# How a nanobody meets a helical face of holo-[acyl-carrier-protein] synthase

## The target and its site

The target is holo-[acyl-carrier-protein] synthase from a Clostridiaceae bacterium, possibly one domain of it. Enzymes of this family attach the phosphopantetheine arm that acyl carrier proteins need to work.

Target sequence: MAVYSGIDTIRVSRIDALYKRRGPEFLSRIYTPEEMRYCQSKAKGMMESLAARFAAKEAVSKALGTGIWQRGVRFTDIEIVMEQDGRPTVSLSRGAHQVFLELGGHSISVSMTHDGDMAMAVCVIEYLASDKDGGLF

The binder is a nanobody of 112 residues, numbered here sequentially along the chain.

Starting binder sequence: EVQLVESGGGLVQAGGSLRLSCVASGINLKNRLTAWYRQPPGNERDWVATIVREITTYADSVKGRFTVSRDNAKNTLYLQMNSLEPEDTATYYCWDTKSKIWGQGTLVTVSS

Co-folded model of the target and the binder:
Amino acid sequence: MAVYSGIDTIRVSRIDALYKRRGPEFLSRIYTPEEMRYCQSKAKGMMESLAARFAAKEAVSKALGTGIWQRGVRFTDIEIVMEQDGRPTVSLSRGAHQVFLELGGHSISVSMTHDGDMAMAVCVIEYLASDKDGGLF
Amino acid sequence: EVQLVESGGGLVQAGGSLRLSCVASGINLKNRLTAWYRQPPGNERDWVATIVREITTYADSVKGRFTVSRDNAKNTLYLQMNSLEPEDTATYYCWDTKSKIWGQGTLVTVSS
Repeated sequence: MAVYSGIDTIRVSRIDALYKRRGPEFLSRIYTPEEMRYCQSKAKGMMESLAARFAAKEAVSKALGTGIWQRGVRFTDIEIVMEQDGRPTVSLSRGAHQVFLELGGHSISVSMTHDGDMAMAVCVIEYLASDKDGGLF
Repeated sequence: EVQLVESGGGLVQAGGSLRLSCVASGINLKNRLTAWYRQPPGNERDWVATIVREITTYADSVKGRFTVSRDNAKNTLYLQMNSLEPEDTATYYCWDTKSKIWGQGTLVTVSS
């Protein structure tokens, strides 16, 4: 078993400027419809929430060992889903999910925060041994 | 199928007002993130305003002059445009985040 992590930061003001210049249509290339609906429905903290999710997607891609736009990993393949208790979880789809499975991914967790103009996220992935080595039975 | 139909465009004198409508079918606009965009002649589409639930956001160029709203009973999105200027001349579109569908557009021409 191995553990791998990724971390990323981004300025909230960068996300704010992008939103003000391009609006939600452009951001829909980065964020899923549900992520946008969640963040945009907040009376306060919309840009911080968007920035934190951007950092989270980058952190996940680093923990996968790919980065964004490699091996089929796209921003919208990595969705941050809020649980009822407010805890963020990660839902992987398409290329990101495929890379996770190919590497023997067992569990994935993410944490996000923001303070002032900084948003930060960390991702931890737990990997198990490959089935190719254990498939004798 | 999802469809968005804009209406209410036309010719208006500078300083005038117009209200645009966007009637939706195939989706329920309640709780949807929807937006108004505009495309000036020969230019790219520019973001104008966004609404989700009761939260609205506006591009700096229209803030204080334009108001986006939604009538859930009529499943219709509105854009109230006041104090119109010649640079507001554009084709106006509504857009839905989830379906990624655009309307056909309605033309607004502001004369000096």

The site is mostly helical. Tyr19, Pro24, Glu25, Ser28, Pro33, Met36, Arg37, Gln40 and Ser41 of the target offer a mixture of greasy, polar and charged surface. In the starting model, binder Trp95 in CDR3 packed on target Pro24, Glu25 and Ser28, while framework residues Tyr37, Trp47 and Trp102 covered neighboring ground. Binder Leu33 in CDR1 sat against Pro24, Met36 and Gln40. In CDR2, binder Thr50 and Thr57 each hydrogen-bonded to Tyr19, and binder Arg53 lay close to the like-charged Arg37.

Every structure here is a computer model, and whether a change helped or hurt binding was likewise computed, never tested by measurement.

## The three loops around Tyr19, Pro24 and Met36

Trial 1 combined T57L + W95R + K100G. Binder Thr57 hydrogen-bonded to target Tyr19, Trp95 packed on Pro24, Glu25 and Ser28, and Lys100 only grazed Ser28. The triple variant is expected to be a much weaker binder, so the baseline stayed as it was. The model did not settle on a reliable placement, so no new contacts can be read. One plausible factor is the exchange of a broad aromatic for a charged arginine at 95, but the swaps were not separated.

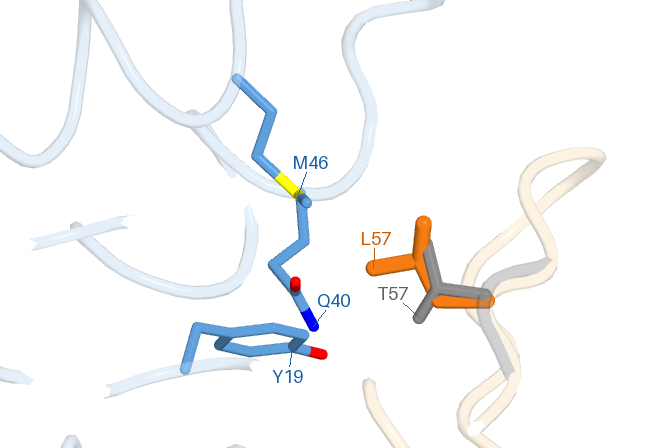
Close-up of T57L, laid onto the earlier design's pose, near target residues Tyr19, Gln40 and Met46, with the old side chain in gray, the new one in orange and the target's residues in blue. These views use one predicted model apiece and draw its polar contacts as dashes; a bond that most other predictions lack is treated as absent in the text.

Trial 2 tested L33I + R53K + T57K. Binder Leu33 packed on target Pro24, Met36 and Gln40, Arg53 sat near Arg37 with the same charge, and Thr57 held its hydrogen bond to Tyr19. Predicted affinity decreases sharply, and the baseline was kept. Again the binder could not be placed with confidence. R53K leaves the positive charge near Arg37 in place, so it offers no obvious relief there; which swap did the damage is unknown.

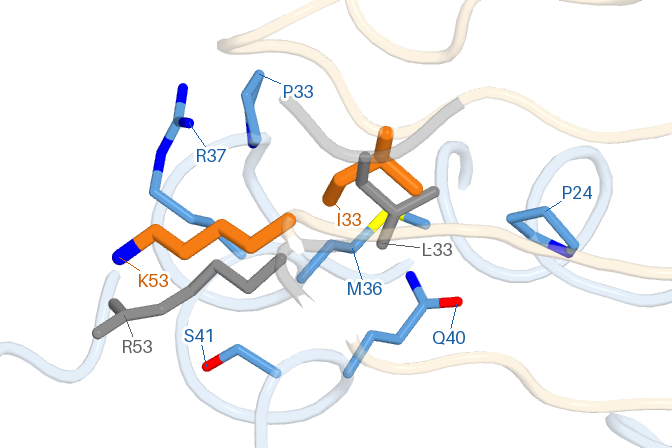
Close-up of L33I and R53K near target residues Pro24, Pro33, Met36, Arg37, Gln40 and Ser41.

Trial 3 paired N31T + T50G. Binder Asn31 made only marginal contact with target Arg37, whereas Thr50 hydrogen-bonded to Tyr19 and packed on Pro24. The calculation strongly disfavored the pair, and the baseline did not change. No trustworthy interface emerged. Glycine has no side chain with which to replace threonine's hydrogen bond, which may have contributed.

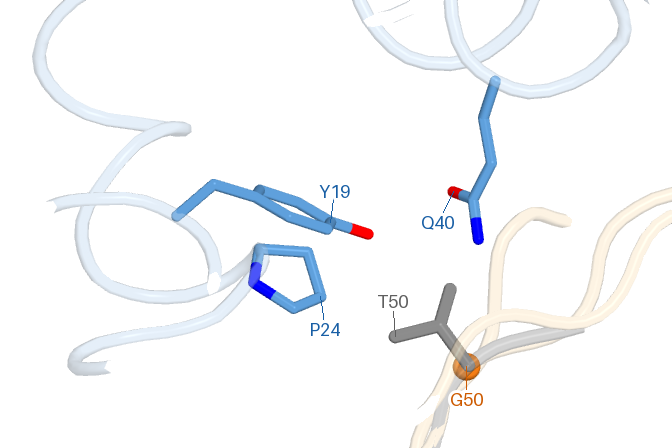
Close-up of T50G near target residues Tyr19, Pro24 and Gln40.

Trial 4 joined L33N + T97S. Binder Leu33 lay on target Pro24, Met36 and Gln40, and Thr97 packed on Pro33 and Met36. The result was a large predicted loss, leaving the baseline in place. The model was too uncertain to show what the new side chains touch. Putting polar asparagine where leucine met proline and methionine is a likely handicap, though T97S came with it.

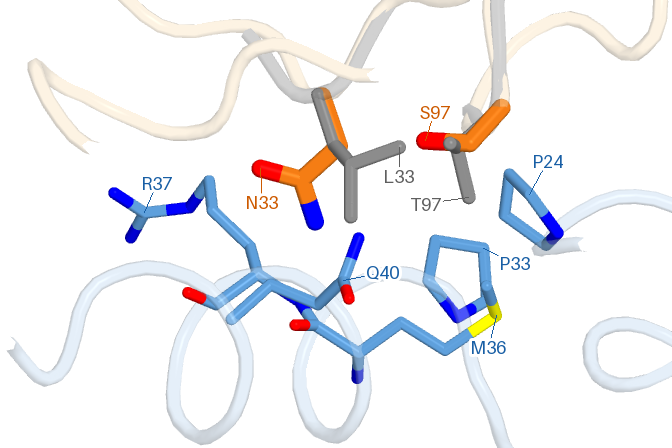
Close-up of L33N and T97S, laid onto the earlier design's pose, near target residues Pro24, Pro33, Met36, Arg37 and Gln40.

## The CDR2 rim and the CDR3 tip

Trial 5 made I55T + K98E. Binder Ile55 packed on target Ser41, Lys42 and Ala43, while Lys98 packed on Pro33. This pair is expected to be a stronger binder, and both swaps were carried forward into a new baseline. Thr55 now packed on Ser41 and hydrogen-bonded to its backbone. Glu98 stayed on Pro33 and formed a salt bridge with Arg37. Placing a negative charge beside a positive one probably helped, but I55T was not tested apart from it.

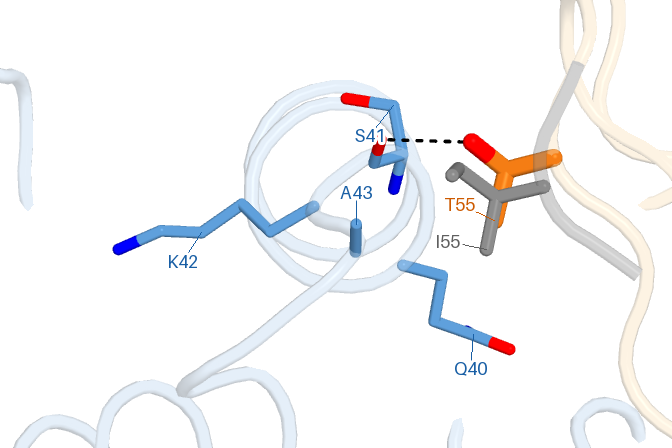
Close-up of I55T near target residues Gln40, Ser41, Lys42 and Ala43.

Trial 6 brought in T50W + V52K. Binder Thr50 hydrogen-bonded to target Tyr19, and Val52 packed on Arg37, Gln40 and Ser41. The double swap is expected to hurt binding badly, so the baseline held. Trp50 kept the Tyr19 hydrogen bond and packed on Tyr19 and Pro24; Lys52 packed on Gln40 and Met46 and hydrogen-bonded to the backbone of Lys42. Yet the whole binder shifted, and contacts by Leu33, Tyr37 and Trp47 were rearranged. Two larger side chains may not fit the earlier arrangement, so new local contacts did not guarantee a better prediction.

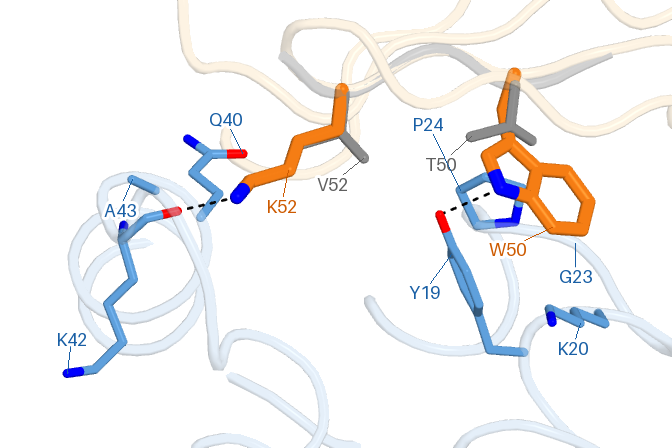
Close-up of V52K and T50W, with the old binder laid onto the new pose, near target residues Tyr19, Lys20, Gly23, Pro24, Gln40, Lys42 and Ala43.

Trial 7 combined L33G + T97P. Binder Leu33 packed on target Pro24, Met36 and Gln40; Thr97, in the current baseline, had only slight contact with Ser28 and Met36. Predicted affinity decreases by a large margin, and neither swap was kept. The modelled placement was unreliable. Glycine at 33 gives up a hydrophobic side chain, a reasonable suspect, but proline at 97 cannot be excluded.

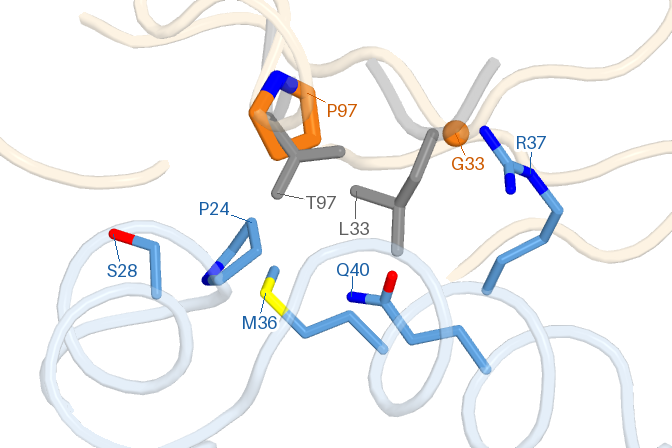
Close-up of L33G and T97P near target residues Pro24, Ser28, Met36, Arg37 and Gln40.

Trial 8 introduced N31D + T97Y + E98D. Binder Asn31 and Thr97 were both marginal, the first near target Arg37 and the second near Ser28 and Met36. Glu98 packed on Pro33 and bridged to Arg37. The calculation favored the triple, and all three swaps joined the baseline. Tyr97 packed on Pro24, Leu27, Ser28, Pro33 and Met36 and hydrogen-bonded to the backbone of Leu27 and Tyr31. Asp98 retained its predecessor's contacts, while Asp31 merely brushed Gln40. CDR2 lost its contacts with Ser41, though Thr57 now also packed on Tyr19. The large, partly polar aromatic at 97 is the likeliest contributor, without being proven so.

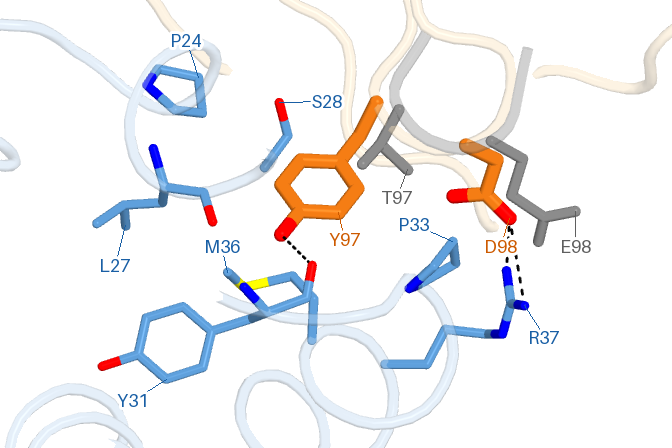
Close-up of T97Y and E98D near target residues Pro24, Leu27, Ser28, Tyr31, Pro33, Met36 and Arg37.

## CDR3 positions 95, 97 and 98

Trial 9 changed W95G + Y97F. Binder Trp95 covered target Pro24, Glu25 and Ser28; Tyr97 had the broad packing and two backbone hydrogen bonds just described. The pair is expected to be a far weaker binder, and the baseline was retained. No dependable pose was obtained. Loss of the indole at 95 is a plausible cause, since glycine leaves nothing to cover that surface.

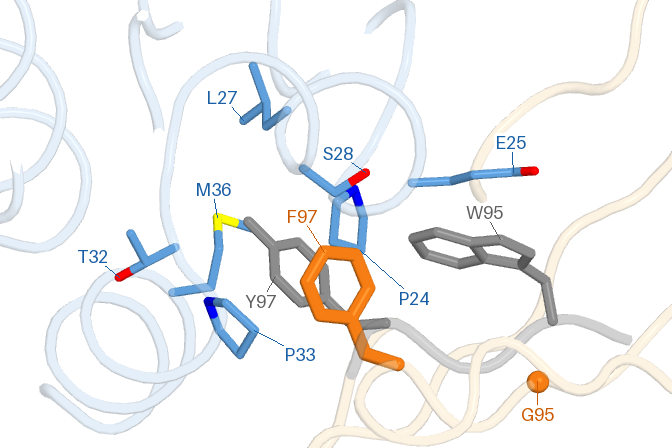
Close-up of Y97F and W95G near target residues Pro24, Glu25, Leu27, Ser28, Thr32, Pro33 and Met36.

Trial 10 carried N28I + Y97F + D98Q. Binder Asn28 had no lasting target contact, Tyr97 had its packing and hydrogen bonds, and Asp98 packed on target Pro33 and bridged to Arg37. The outcome was a predicted loss, so the baseline stood. Ile28 also found no lasting contact. Phe97 still packed on Leu27, Ser28, Pro33 and Met36, but not Pro24, and its hydrogen bonds were gone. Gln98 packed on Pro33 and exchanged the salt bridge for a hydrogen bond to Arg37. Missing polar and charged contacts fit the result.

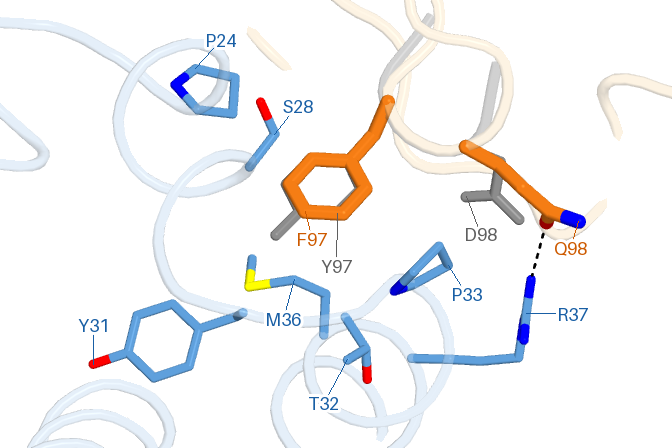
Close-up of Y97F and D98Q near target residues Pro24, Ser28, Tyr31, Thr32, Pro33, Met36 and Arg37.

Trial 11 set Y97F + D98A against the same Tyr97 and Asp98 contacts. It is disfavored by the calculation, and the baseline remained. Phe97 kept all of tyrosine's packing but neither backbone hydrogen bond, and Ala98 still touched target Pro33 without reaching Arg37 through a salt bridge. Packing alone apparently did not compensate, though the two losses cannot be weighed separately.

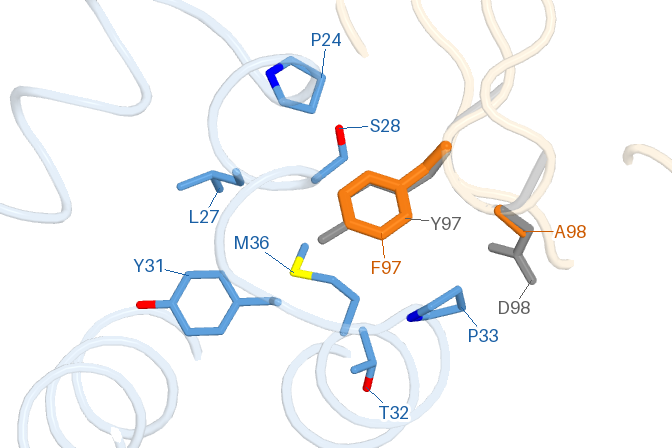
Close-up of Y97F and D98A near target residues Pro24, Leu27, Ser28, Tyr31, Thr32, Pro33 and Met36.

Trial 12 paired W95F + Y97K, altering binder Trp95 on target Pro24, Glu25 and Ser28 along with the well-connected Tyr97. A large predicted loss followed, and the baseline was unchanged. The binder adopted a different pose: Phe95 had no lasting contact, and Lys97 only skimmed Leu103 of the target. Lysine is a poor substitute for an aromatic on a greasy patch, but the smaller ring at 95 may matter too.

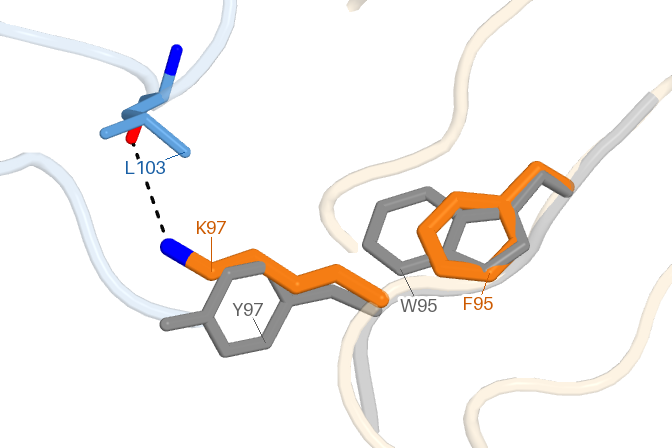
Close-up of Y97K and W95F, with the old binder laid onto the new pose, near target residue Leu103.

Trial 13 used Y97F + D98Q, the CDR3 swaps of trial 10 without N28I. The baseline residues were again Tyr97, with its packing and hydrogen bonds, and Asp98, on target Pro33 and Arg37. Binding is predicted to weaken, and the baseline was not replaced. Phe97 preserved the packing, including Pro24, but not the hydrogen bonds; Gln98 kept only Pro33. N28I was therefore not needed for a poorer prediction, and loss of the charge pair remains a reasonable explanation.

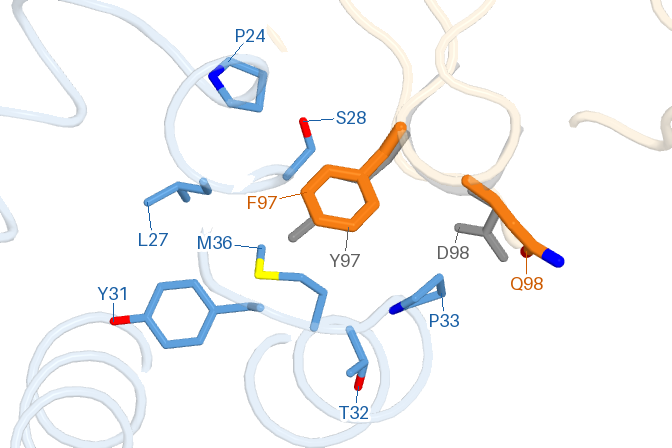
Close-up of Y97F and D98Q near target residues Pro24, Leu27, Ser28, Tyr31, Thr32, Pro33 and Met36.

## CDR1 and CDR2 over Arg37 and Gln40

Trial 14 tried L33I + V52I. In the current baseline, binder Leu33 packed on target Pro24 and Met36, and Val52 on Gln40. The pair brought a predicted gain, and both isoleucines entered the baseline. Ile33 packed on Met36 and Arg37, while Ile52 stayed on Gln40. Nearby, the backbone of Asp31 hydrogen-bonded to Arg37, and Arg53 and Thr55 each hydrogen-bonded to Gln40. Both swaps preserved hydrophobic character, which may have let these polar contacts form around them.

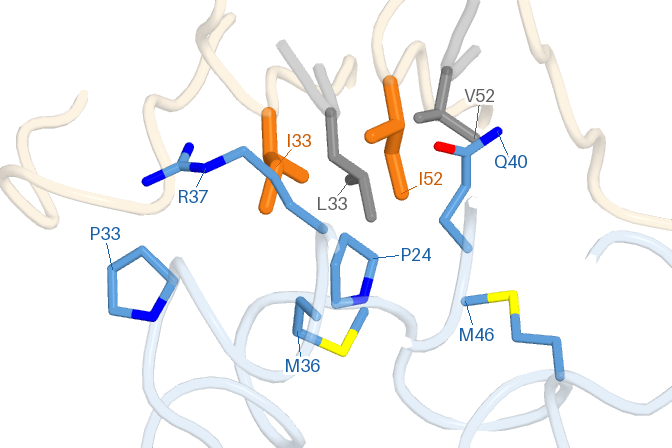
Close-up of L33I and V52I near target residues Pro24, Pro33, Met36, Arg37, Gln40 and Met46.

Trial 15 combined I52N + D98E. Binder Ile52 packed on target Gln40; Asp98 packed on Pro33 and bridged to Arg37. The combination is expected to be a weaker binder, so the baseline was preserved. Asn52 gained hydrogen bonds to Gln40 and to the backbone of Arg37, but Arg53 and Thr55 lost theirs to Gln40. Glu98 kept the aspartate's contacts. The new polar contacts may simply have failed to repay those lost.

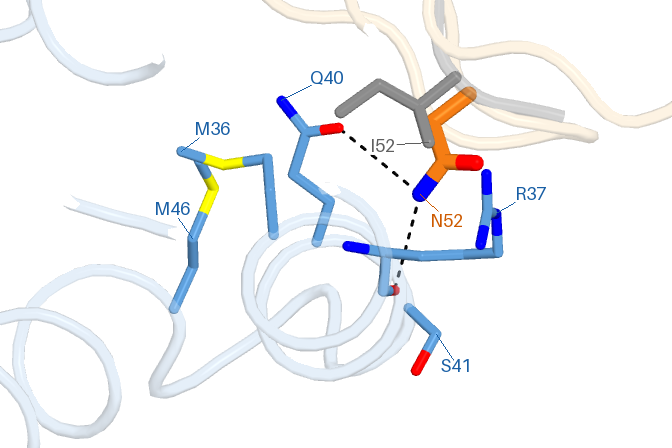
Close-up of I52N near target residues Met36, Arg37, Gln40, Ser41 and Met46.

## CDR3 from 97 to 100

Trial 16 made Y97K + D98E + K100R. Binder Tyr97 packed on target Pro24, Leu27, Ser28, Pro33 and Met36 and hydrogen-bonded to the backbone of Leu27, Ser28 and Tyr31. Asp98 held Pro33 and Arg37, and Lys100 packed on Ser28 and hydrogen-bonded to its backbone. The triple is strongly disfavored by the calculation, and the baseline was left intact. Its placement was too uncertain to interpret. Replacing the aromatic at 97 with a charged chain is a likely problem, but not an isolated one.

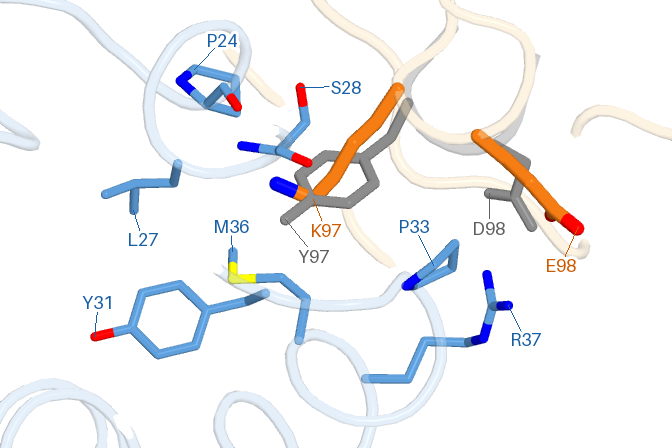
Close-up of Y97K and D98E, laid onto the earlier design's pose, near target residues Pro24, Leu27, Ser28, Tyr31, Pro33, Met36 and Arg37.

The best design is therefore the baseline set in trial 14. It differs from the start by N31D, L33I, V52I, I55T, T97Y and K98D, and is expected to be a much stronger binder than the starting design.

Best design sequence: EVQLVESGGGLVQAGGSLRLSCVASGINLKDRITAWYRQPPGNERDWVATIIRETTTYADSVKGRFTVSRDNAKNTLYLQMNSLEPEDTATYYCWDYDSKIWGQGTLVTVSS

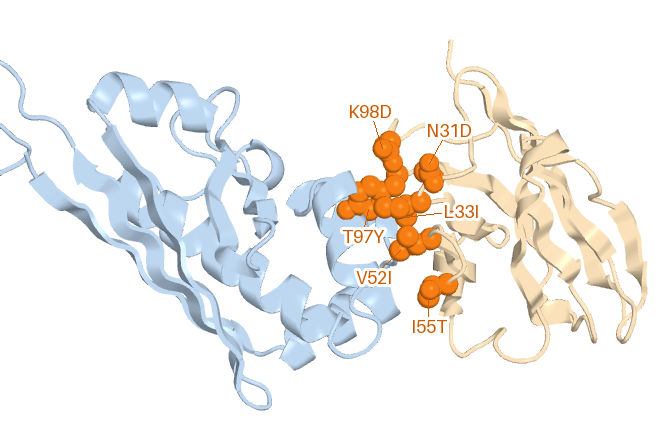
The whole final complex, with the target in pale blue, the binder in pale orange and the side chains that differ from the start shown as orange spheres.

## What this target wants from a binder

The predictions favor an aromatic core in CDR3. Trp95 should cover Pro24, Glu25 and Ser28: arginine, glycine and phenylalanine there all appeared in strongly disfavored combinations. At 97, tyrosine suits the patch from Pro24 to Met36 because it packs and also hydrogen-bonds to the target's backbone. Phenylalanine can keep the packing but not those bonds, and lysine fared badly in both of its trials. None of these swaps was tested alone.

Beside that core, position 98 wants an acid facing Arg37. Both aspartate and glutamate formed the salt bridge; alanine and glutamine lost it, always alongside Y97F. The predictions do not settle which acid is better.

CDR1 and CDR2 need a hydrophobic side chain at 33 and a compact one at 52. Asparagine and glycine at 33, and lysine and asparagine at 52, came with predicted losses. Isoleucine at 33 appeared in both a poor combination and a favorable one, so its neighbors matter. Thr50 and Thr57 are worth keeping for their hydrogen bonds to Tyr19, and Arg53 and Thr55 for theirs to Gln40, though the evidence at each is confounded by companion swaps. Framework residues Tyr37, Trp47 and Trp102 also support the interface but were never varied.

What to avoid, on these predictions, is charge in place of the CDR3 aromatics, loss of the acid facing Arg37, and bulky or polar CDR2 swaps that win one contact while disturbing others.